The target is a DUF469 family protein from Gammaproteobacteria.

Target sequence: MARSKVLTQEKHYEGNLPPKEVEDLIQKLRYQFEHCYVPSEVDGFLIIGGDGLSAKSQELVNDFTSWASAKGMFVRYHTSQDMVKIRNTLRNRTENIWKQ

Starting binder sequence: SFYEVDAESTPDTVTARTEDEDGITYQATVNARTEELLDVTEREGIPQSEAALAAQAFAELNR

This is the structural model for those sequences.
Amino acid sequence: MARSKVLTQEKHYEGNLPPKEVEDLIQKLRYQFEHCYVPSEVDGFLIIGGDGLSAKSQELVNDFTSWASAKGMFVRYHTSQDMVKIRNTLRNRTENIWKQ
Amino acid sequence: SFYEVDAESTPDTVTARTEDEDGITYQATVNARTEELLDVTEREGIPQSEAALAAQAFAELNR
């Protein structure tokens, strides 16, 4: 009965994610959740991409978050720059290990 | 792209794991309280970053 899964959708996009792209990513997450998993095993969702969310895109993510939260699941949005920051952190640790 | 990230926690750590399209496994471990990266698969890639982000999210949920 323990929750252990996080479902992600990533889109490579320059600029703020427009509502059409966000809607597509959310629809894919809903489909995966509904057809591929036992509901009790999913902890939440990550939406990744773009430089931010337009106002309408933020509303779509807020609506999805409300639906997920009612079921005890989280939704997180991260920009492409957030991904780059994680990769740079990991690269620096790997390089430091090998250079010692 | 889509990744399923599995997470497992202890009182002190959260470990998240995923696979890329070729079946290569990526794993990240974070401090459960601070979310600091403690250990990572030594292979760079989008799945590695997604595992790290998922571990951080799961740690926040469980605090």
């Amino acid at each position: 009965m323990a929750r252990s899964k996080v479902l992600t959708q990533e889109k490579h996009y320059e600029g703020n994610l427009p509502p059409k792209e966000v809607e597509d990513l959310i629809q894919k997450l809903r489909y995966q959740f509904e057809h591929c998993y036992v509901p009790s095993e999913v902890d939440g969702f990550l939406i990744i991409g773009g430089d931010g969310l337009s106002a309408k895109s933020q509303e779509l993510v807020n609506d999805f978050t409300s639906w997920a939260s009612a079921k005890g699941m989280f939704v997180r949005y991260h920009t492409s720059q957030d991904m780059v920051k994680i990769r740079n952190t990991l690269r620096n640790r790997t390089e430091n290990i090998w250079k010692q | 792209s889509f990744y399923e990230v599995d997470a497992e926690s202890t009182p002190d750590t959260v470990t998240a794991r995923t696979e890329d399209e070729d079946g290569i496994t990526y794993q990240a471990t974070v401090n459960a309280r601070t979310e600091e990266l403690l250990d990572v698969t030594e292979r760079e890639g989008i799945p590695q970053s997604e595992a790290a982000l998922a571990a951080q999210a799961f740690a926040e949920l469980n605090r």

All structures and outcomes here are a model's predictions, unverified by experiment.

In the starting binder, the first template, helix residue Glu50 hydrogen-bonds to target Thr8 and touches target Ile48 and Met83. Does Glu50Ile damage the interface?

Result: Yes, binding likely suffers, and the template stays. The variant cannot be placed reliably on the target, so its contacts offer no explanation.

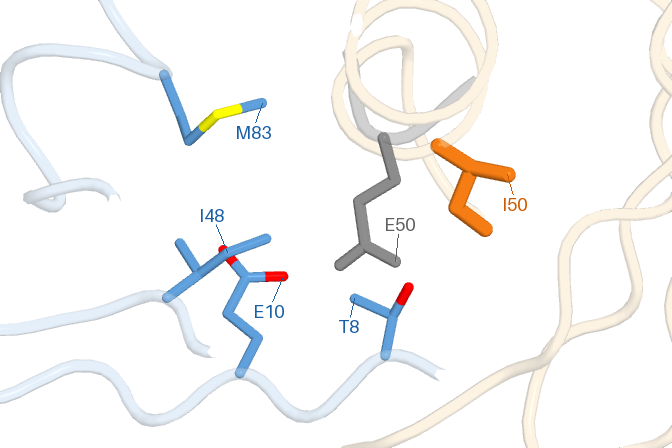
Glu50Ile, with the old side chain gray, the new one orange, and target Thr8, Glu10, Ile48 and Met83 blue. In every panel, a dashed line is a polar contact in that particular model; a bond that most other predictions lack is treated as absent in the text.

On the binder's helix, Ser49 rests against target Met83, while Ala52 only grazes target Ile86. Is binding increased, decreased or unchanged by Ser49Leu/Ala52Ile?

Result: Increased, by prediction, and this variant becomes the template. Leu49 reaches target Met83, Ile86 and Arg87, and Ile52 meets target Leu90, which binder Val40 releases. Larger nonpolar side chains probably cover this greasy helical face better, though neither change is tested alone.

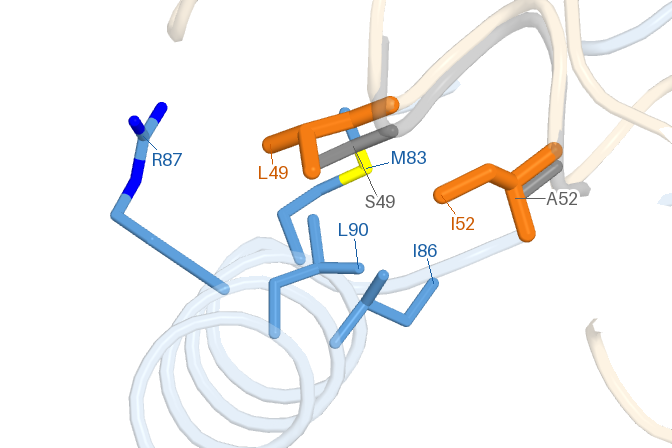
Ser49Leu/Ala52Ile beside target Met83, Ile86, Arg87 and Leu90.

Binder Leu49 now lies across target Met83, Ile86 and Arg87. Does the Leu49Pro variant retain, exceed or fall short of the template's binding?

Result: It is predicted to fall far short, and Leu49 stays. No dependable bound arrangement emerges. Proline lacks a backbone amide hydrogen and may distort the helix, besides giving up leucine's reach.

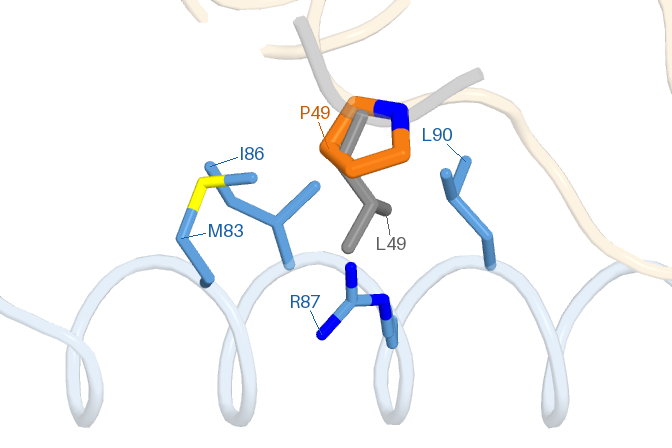
Leu49Pro beside target Met83, Ile86, Arg87 and Leu90.

Phe2, on the binder's first strand, touches target Leu7 and Gln32, and Phe58, on its helix, touches target Asp43. Would Phe2Thr/Phe58His make binding worse or better?

Result: Worse, in the model, so the template stands. Thr2 hydrogen-bonds to target Gln9 and keeps Gln32 but loses Leu7. His58 hydrogen-bonds to target Asp43, while binder Ser1 loses a hydrogen bond to target Glu10. The new polar contacts may not repay the lost nonpolar surface.

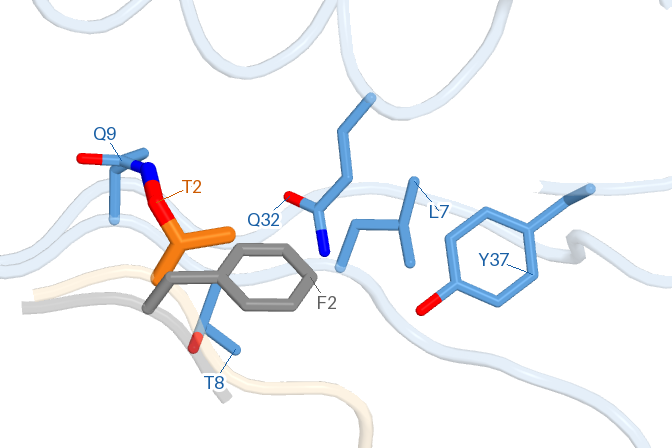
Phe2Thr among target Leu7, Thr8, Gln9, Gln32 and Tyr37.

Binder Phe58 and Leu61 both contact target Asp43, and Leu61 also meets target Phe74. Does Phe58Tyr/Leu61His harm the interface?

Result: No, it likely benefits binding, and both changes enter the template. Tyr58 touches target Ser4 as well as Asp43. His61 stays against target Phe74 and hydrogen-bonds to the backbone of target Gly72. A ring that can also hydrogen-bond plausibly suits this partly polar patch.

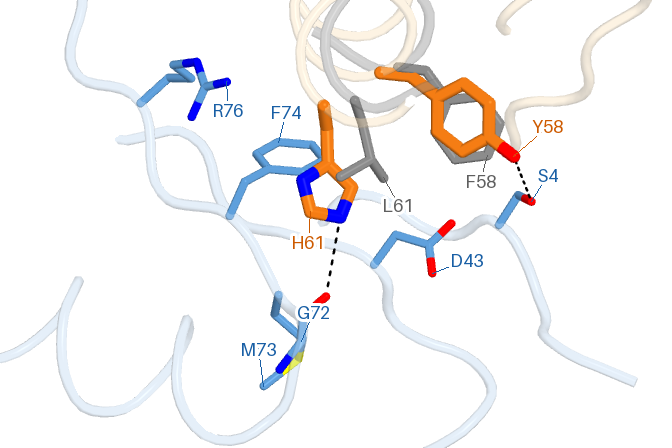
Phe58Tyr/Leu61His with target Ser4, Asp43, Gly72, Met73, Phe74 and Arg76.

The binder's strand residue Asp6 forms a salt bridge with target Lys5, and its His61 engages target Gly72 and Phe74. Does Asp6His/His61Met leave binding increased, decreased or unchanged?

Result: Predicted binding is decreased, and neither change is kept. His6 leans on target Arg3 instead of pairing with Lys5. Met61 touches target Asp43 and Phe74 without bonding to Gly72. Losing these polar links probably outweighs a new hydrogen bond from binder Tyr58 to target Asp43.

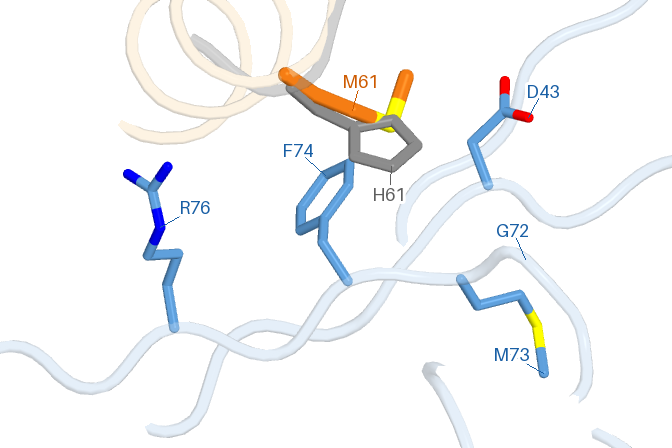
His61Met with target Asp43, Gly72, Met73, Phe74 and Arg76.

Ala7, on the binder's first strand, pairs backbone to backbone with target Ser4. Does Ala7Ile retain, exceed or fall short of the template's binding?

Result: It is predicted to exceed it by a wide margin, and becomes the template. Ile7 keeps the pairing and adds side-chain contact with target Ser4 and Val6. Binder Glu8 now meets target Met1 and Arg3, and binder Ser9 pairs with the backbone of target Ala2. Beta-branched isoleucine favors strands, so it may steady a longer shared sheet.

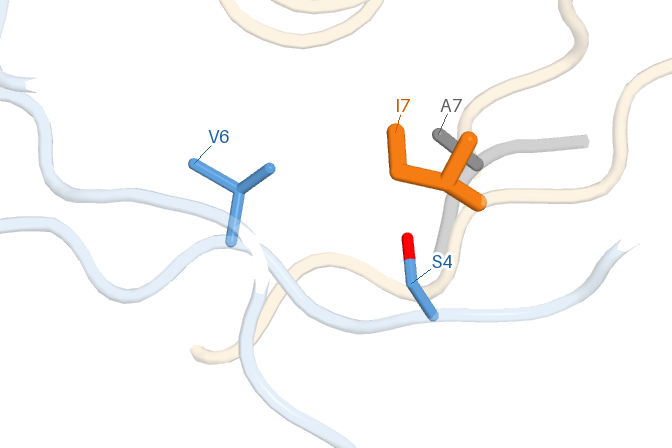
Ala7Ile against target Ser4 and Val6.

Binder loop residue Glu44 lies against target Arg91 and forms a salt bridge with it. Hypothetically, would Glu44Asp make binding worse or better?

Result: Neither, as modelled, and the template keeps Glu44. Asp44 bridges to target Arg87 instead, while binder Val40 replaces binder Gln48 against target Leu90. One arginine partner seems about as useful as the other.

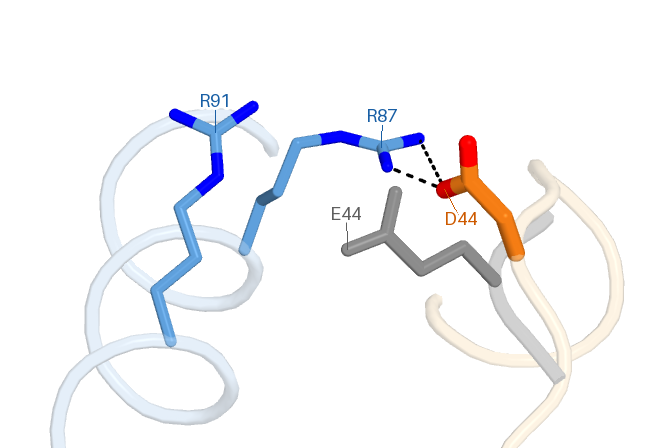
Glu44Asp near target Arg87 and Arg91.

Ala54, on the binder's helix, sits against target Val6. Does Ala54Trp damage the interface?

Result: Yes, binding likely suffers greatly, and Ala54 stays. Trp54 touches target Val6 and Leu46 and hydrogen-bonds to target Thr8, but binder Tyr3 loses a hydrogen bond to that threonine and binder Ser9 unpairs from target Ala2. The bulky ring probably crowds the paired strands.

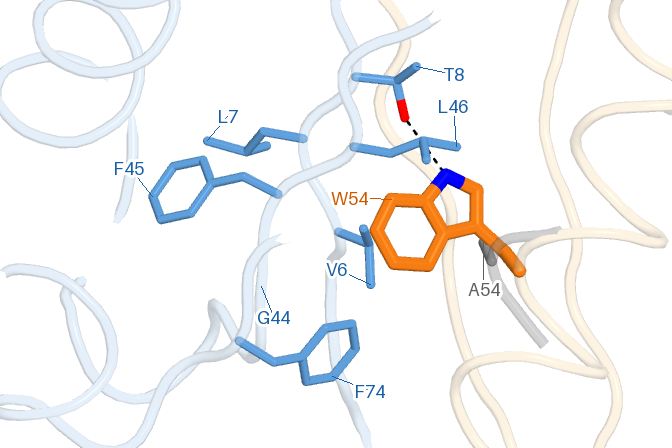
Ala54Trp among target Val6, Leu7, Thr8, Gly44, Phe45, Leu46 and Phe74.

Binder Glu50 still hydrogen-bonds to target Thr8 and touches target Ile48. On the present template, is binding increased, decreased or unchanged by Glu50Ile?

Result: Increased, in the prediction, and the change is carried forward. Ile50 nestles against target Thr8, Glu10 and Ile48, and binder Glu44 gains a salt bridge to target Arg87. The same change fared worse in the starting binder, so a nonpolar residue here may help only once other contacts hold the helix and strand in place.

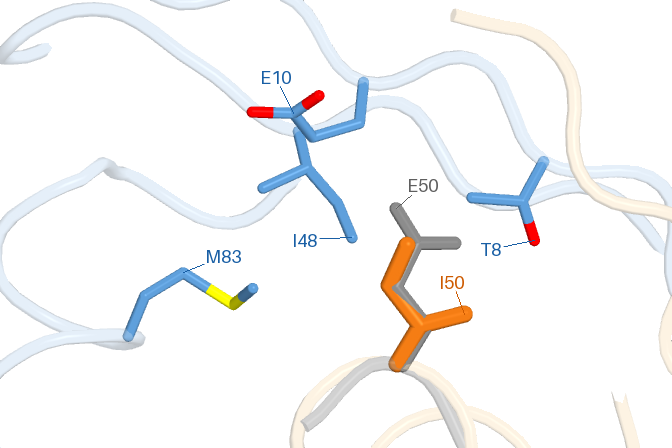
Glu50Ile with target Thr8, Glu10, Ile48 and Met83.

The binder's Glu8 touches target Met1, and its Tyr58 touches target Asp43. Does Glu8Lys/Tyr58Phe retain, exceed or fall short of the template's binding?

Result: It likely retains it, and the template is unchanged. Lys8 finds no lasting partner, binder Ser9 unpairs from target Ala2, and Phe58 still meets target Asp43. The tyrosine hydroxyl and this end of the strand appear to contribute little.

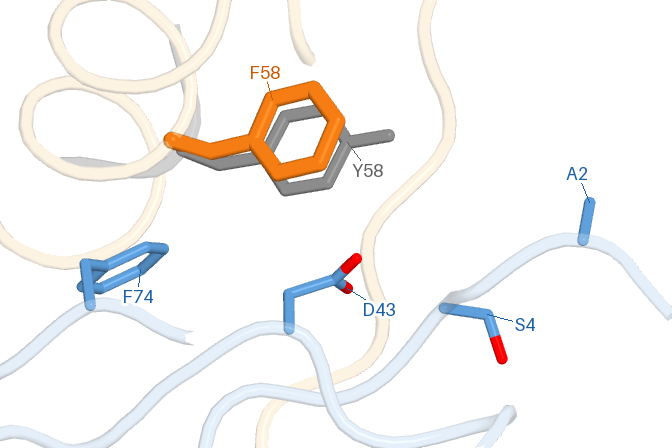
Tyr58Phe near target Ala2, Ser4, Asp43 and Phe74.

On the binder's strand, Ser1 pairs with the backbone of target Glu10, and Glu8 rests on target Met1. Would Ser1Lys/Glu8Tyr make binding worse or better?

Result: Neither, by prediction, so the template stays. Lys1 preserves the backbone pairing, and Tyr8 contacts and hydrogen-bonds to target Arg3. That gain may be offset because binder Arg17 comes near the like-charged target Arg3, and the links to target Ala2 and from binder Glu44 to target Arg87 are lost.

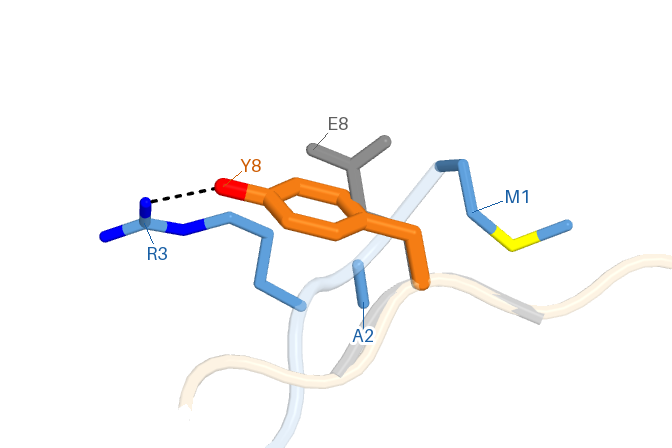
Glu8Tyr beside target Met1, Ala2 and Arg3.

Binder helix residue Leu49 covers target Met83, Ile86 and Arg87. Does Leu49Trp harm the interface?

Result: No, binding likely holds, though the template keeps leucine. Trp49 covers the same residues, while binder Glu44 loses its bridge to target Arg87. This site seems to have room for a large ring without rewarding it.

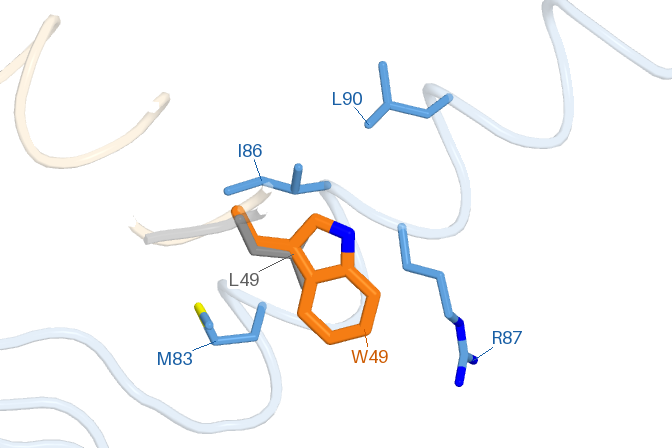
Leu49Trp beside target Met83, Ile86, Arg87 and Leu90.

Binder Ser1 pairs with target Glu10, and binder Glu4, on the same strand, makes a salt bridge to target Lys5 and a hydrogen bond to target Tyr37. Is binding increased, decreased or unchanged by Ser1Lys/Glu4Leu?

Result: About unchanged, as computed, and neither change is adopted. Lys1 keeps the backbone pairing, and Leu4 lies against target Lys5 and Tyr37. Nonpolar contact with the lysine's stem and the tyrosine's ring may compensate for the missing polar bonds.

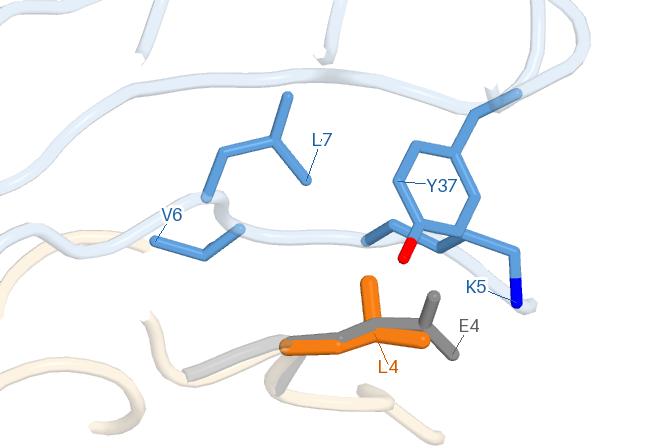
Glu4Leu with target Lys5, Val6, Leu7 and Tyr37.

Binder Phe2 contacts target Leu7, Leu29 and Gln32, while binder Ser9 pairs with target Ala2. Does Phe2Gln/Ser9Trp retain, exceed or fall short of the template's binding?

Result: It is expected to fall short, and is set aside. Trp9 keeps the pairing and adds packing against target Ala2. Gln2 hydrogen-bonds to target Gln9 and touches Gln32 but leaves both leucines, and binder Glu4 loses target Tyr37. Uncovering the leucines is a plausible cause, though the changes are not separated.

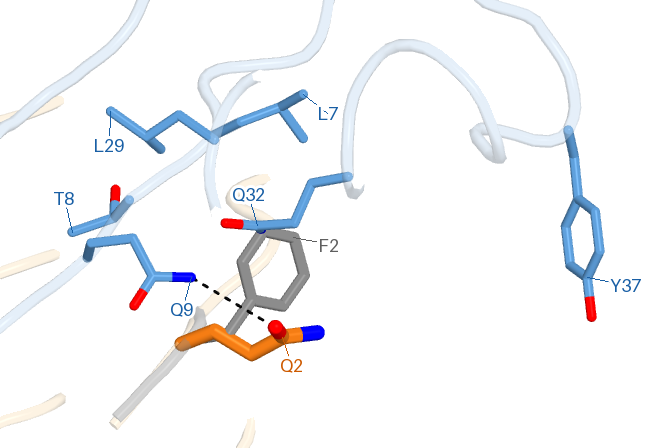
Phe2Gln among target Leu7, Thr8, Gln9, Leu29, Gln32 and Tyr37.

Binder loop residue Glu42 has no persistent contact with the target, and binder Tyr58 meets target Asp43. Hypothetically, would Glu42Asp/Tyr58Phe make binding worse or better?

Result: Neither, in the model, and the template stands. Asp42 is likewise unengaged, and Phe58 still rests on target Asp43. The hydroxyl again looks dispensable, which hints that His61 mattered more in the earlier Phe58Tyr/Leu61His variant.

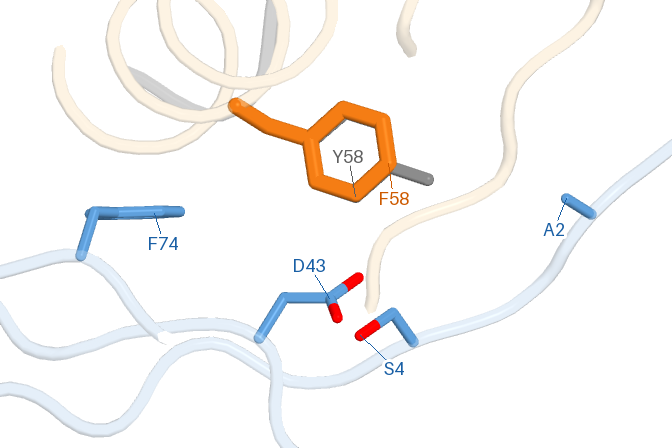
Tyr58Phe with target Ala2, Ser4, Asp43 and Phe74.

The binder's Phe2 sits against target Leu7, Leu29 and Gln32, and its helix residue Ile46 against target Glu10 and Met83. Does Phe2Ile/Ile46Met damage the interface?

Result: Yes, binding likely suffers, and the template is kept. Met46 holds the same partners, but Ile2 reaches only target Gln32, and binder Ile50 loses target Glu10. Every variant replacing Phe2 fares worse, suggesting that the ring's reach matters, although each carries a second change.

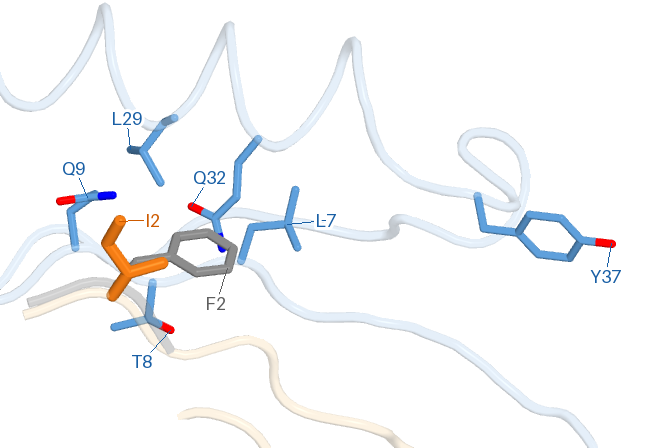
Phe2Ile among target Leu7, Thr8, Gln9, Leu29, Gln32 and Tyr37.

The best variant overall is Ala7Ile/Ser49Leu/Glu50Ile/Ala52Ile/Phe58Tyr/Leu61His, which has a confidently modelled interface and is predicted to bind far better than the starting binder.

Its sequence: SFYEVDIESTPDTVTARTEDEDGITYQATVNARTEELLDVTEREGIPQLIAILAAQAYAEHNR

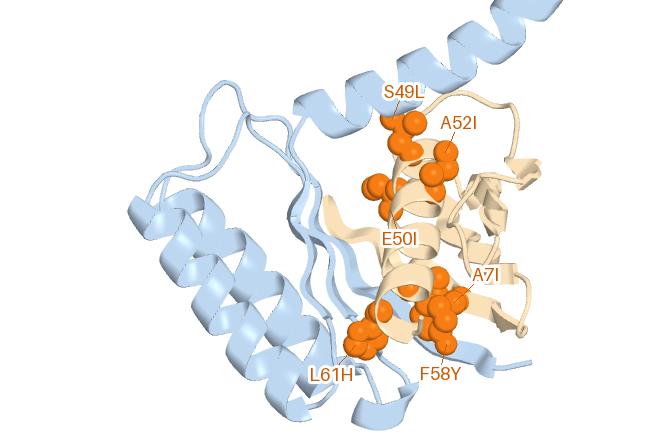
The whole final complex, with the target pale blue, the binder pale orange, and side chains that differ from the start as orange spheres.

Against this target, the predictions favor a binder strand whose odd positions from 1 to 9 pair with the target backbone from Glu10 to Ala2. That strand does best with an aromatic ring at position 2, a branched nonpolar residue at 7 and probably an acid at 6 facing target Lys5.

On the binder's helix, they favor sizeable nonpolar residues at 49 and 52 over target Met83, Ile86 and Leu90, isoleucine at 50 once the other contacts are established, a small residue at 54, and probably histidine at 61 to reach the backbone of target Gly72. Binder positions 1, 4, 8, 42 and 44 tolerate the changes tried, and 58 accepts phenylalanine or tyrosine. The predictions argue against proline at 49, bulk at 54, and trading away the ring at 2, even for a new hydrogen bond.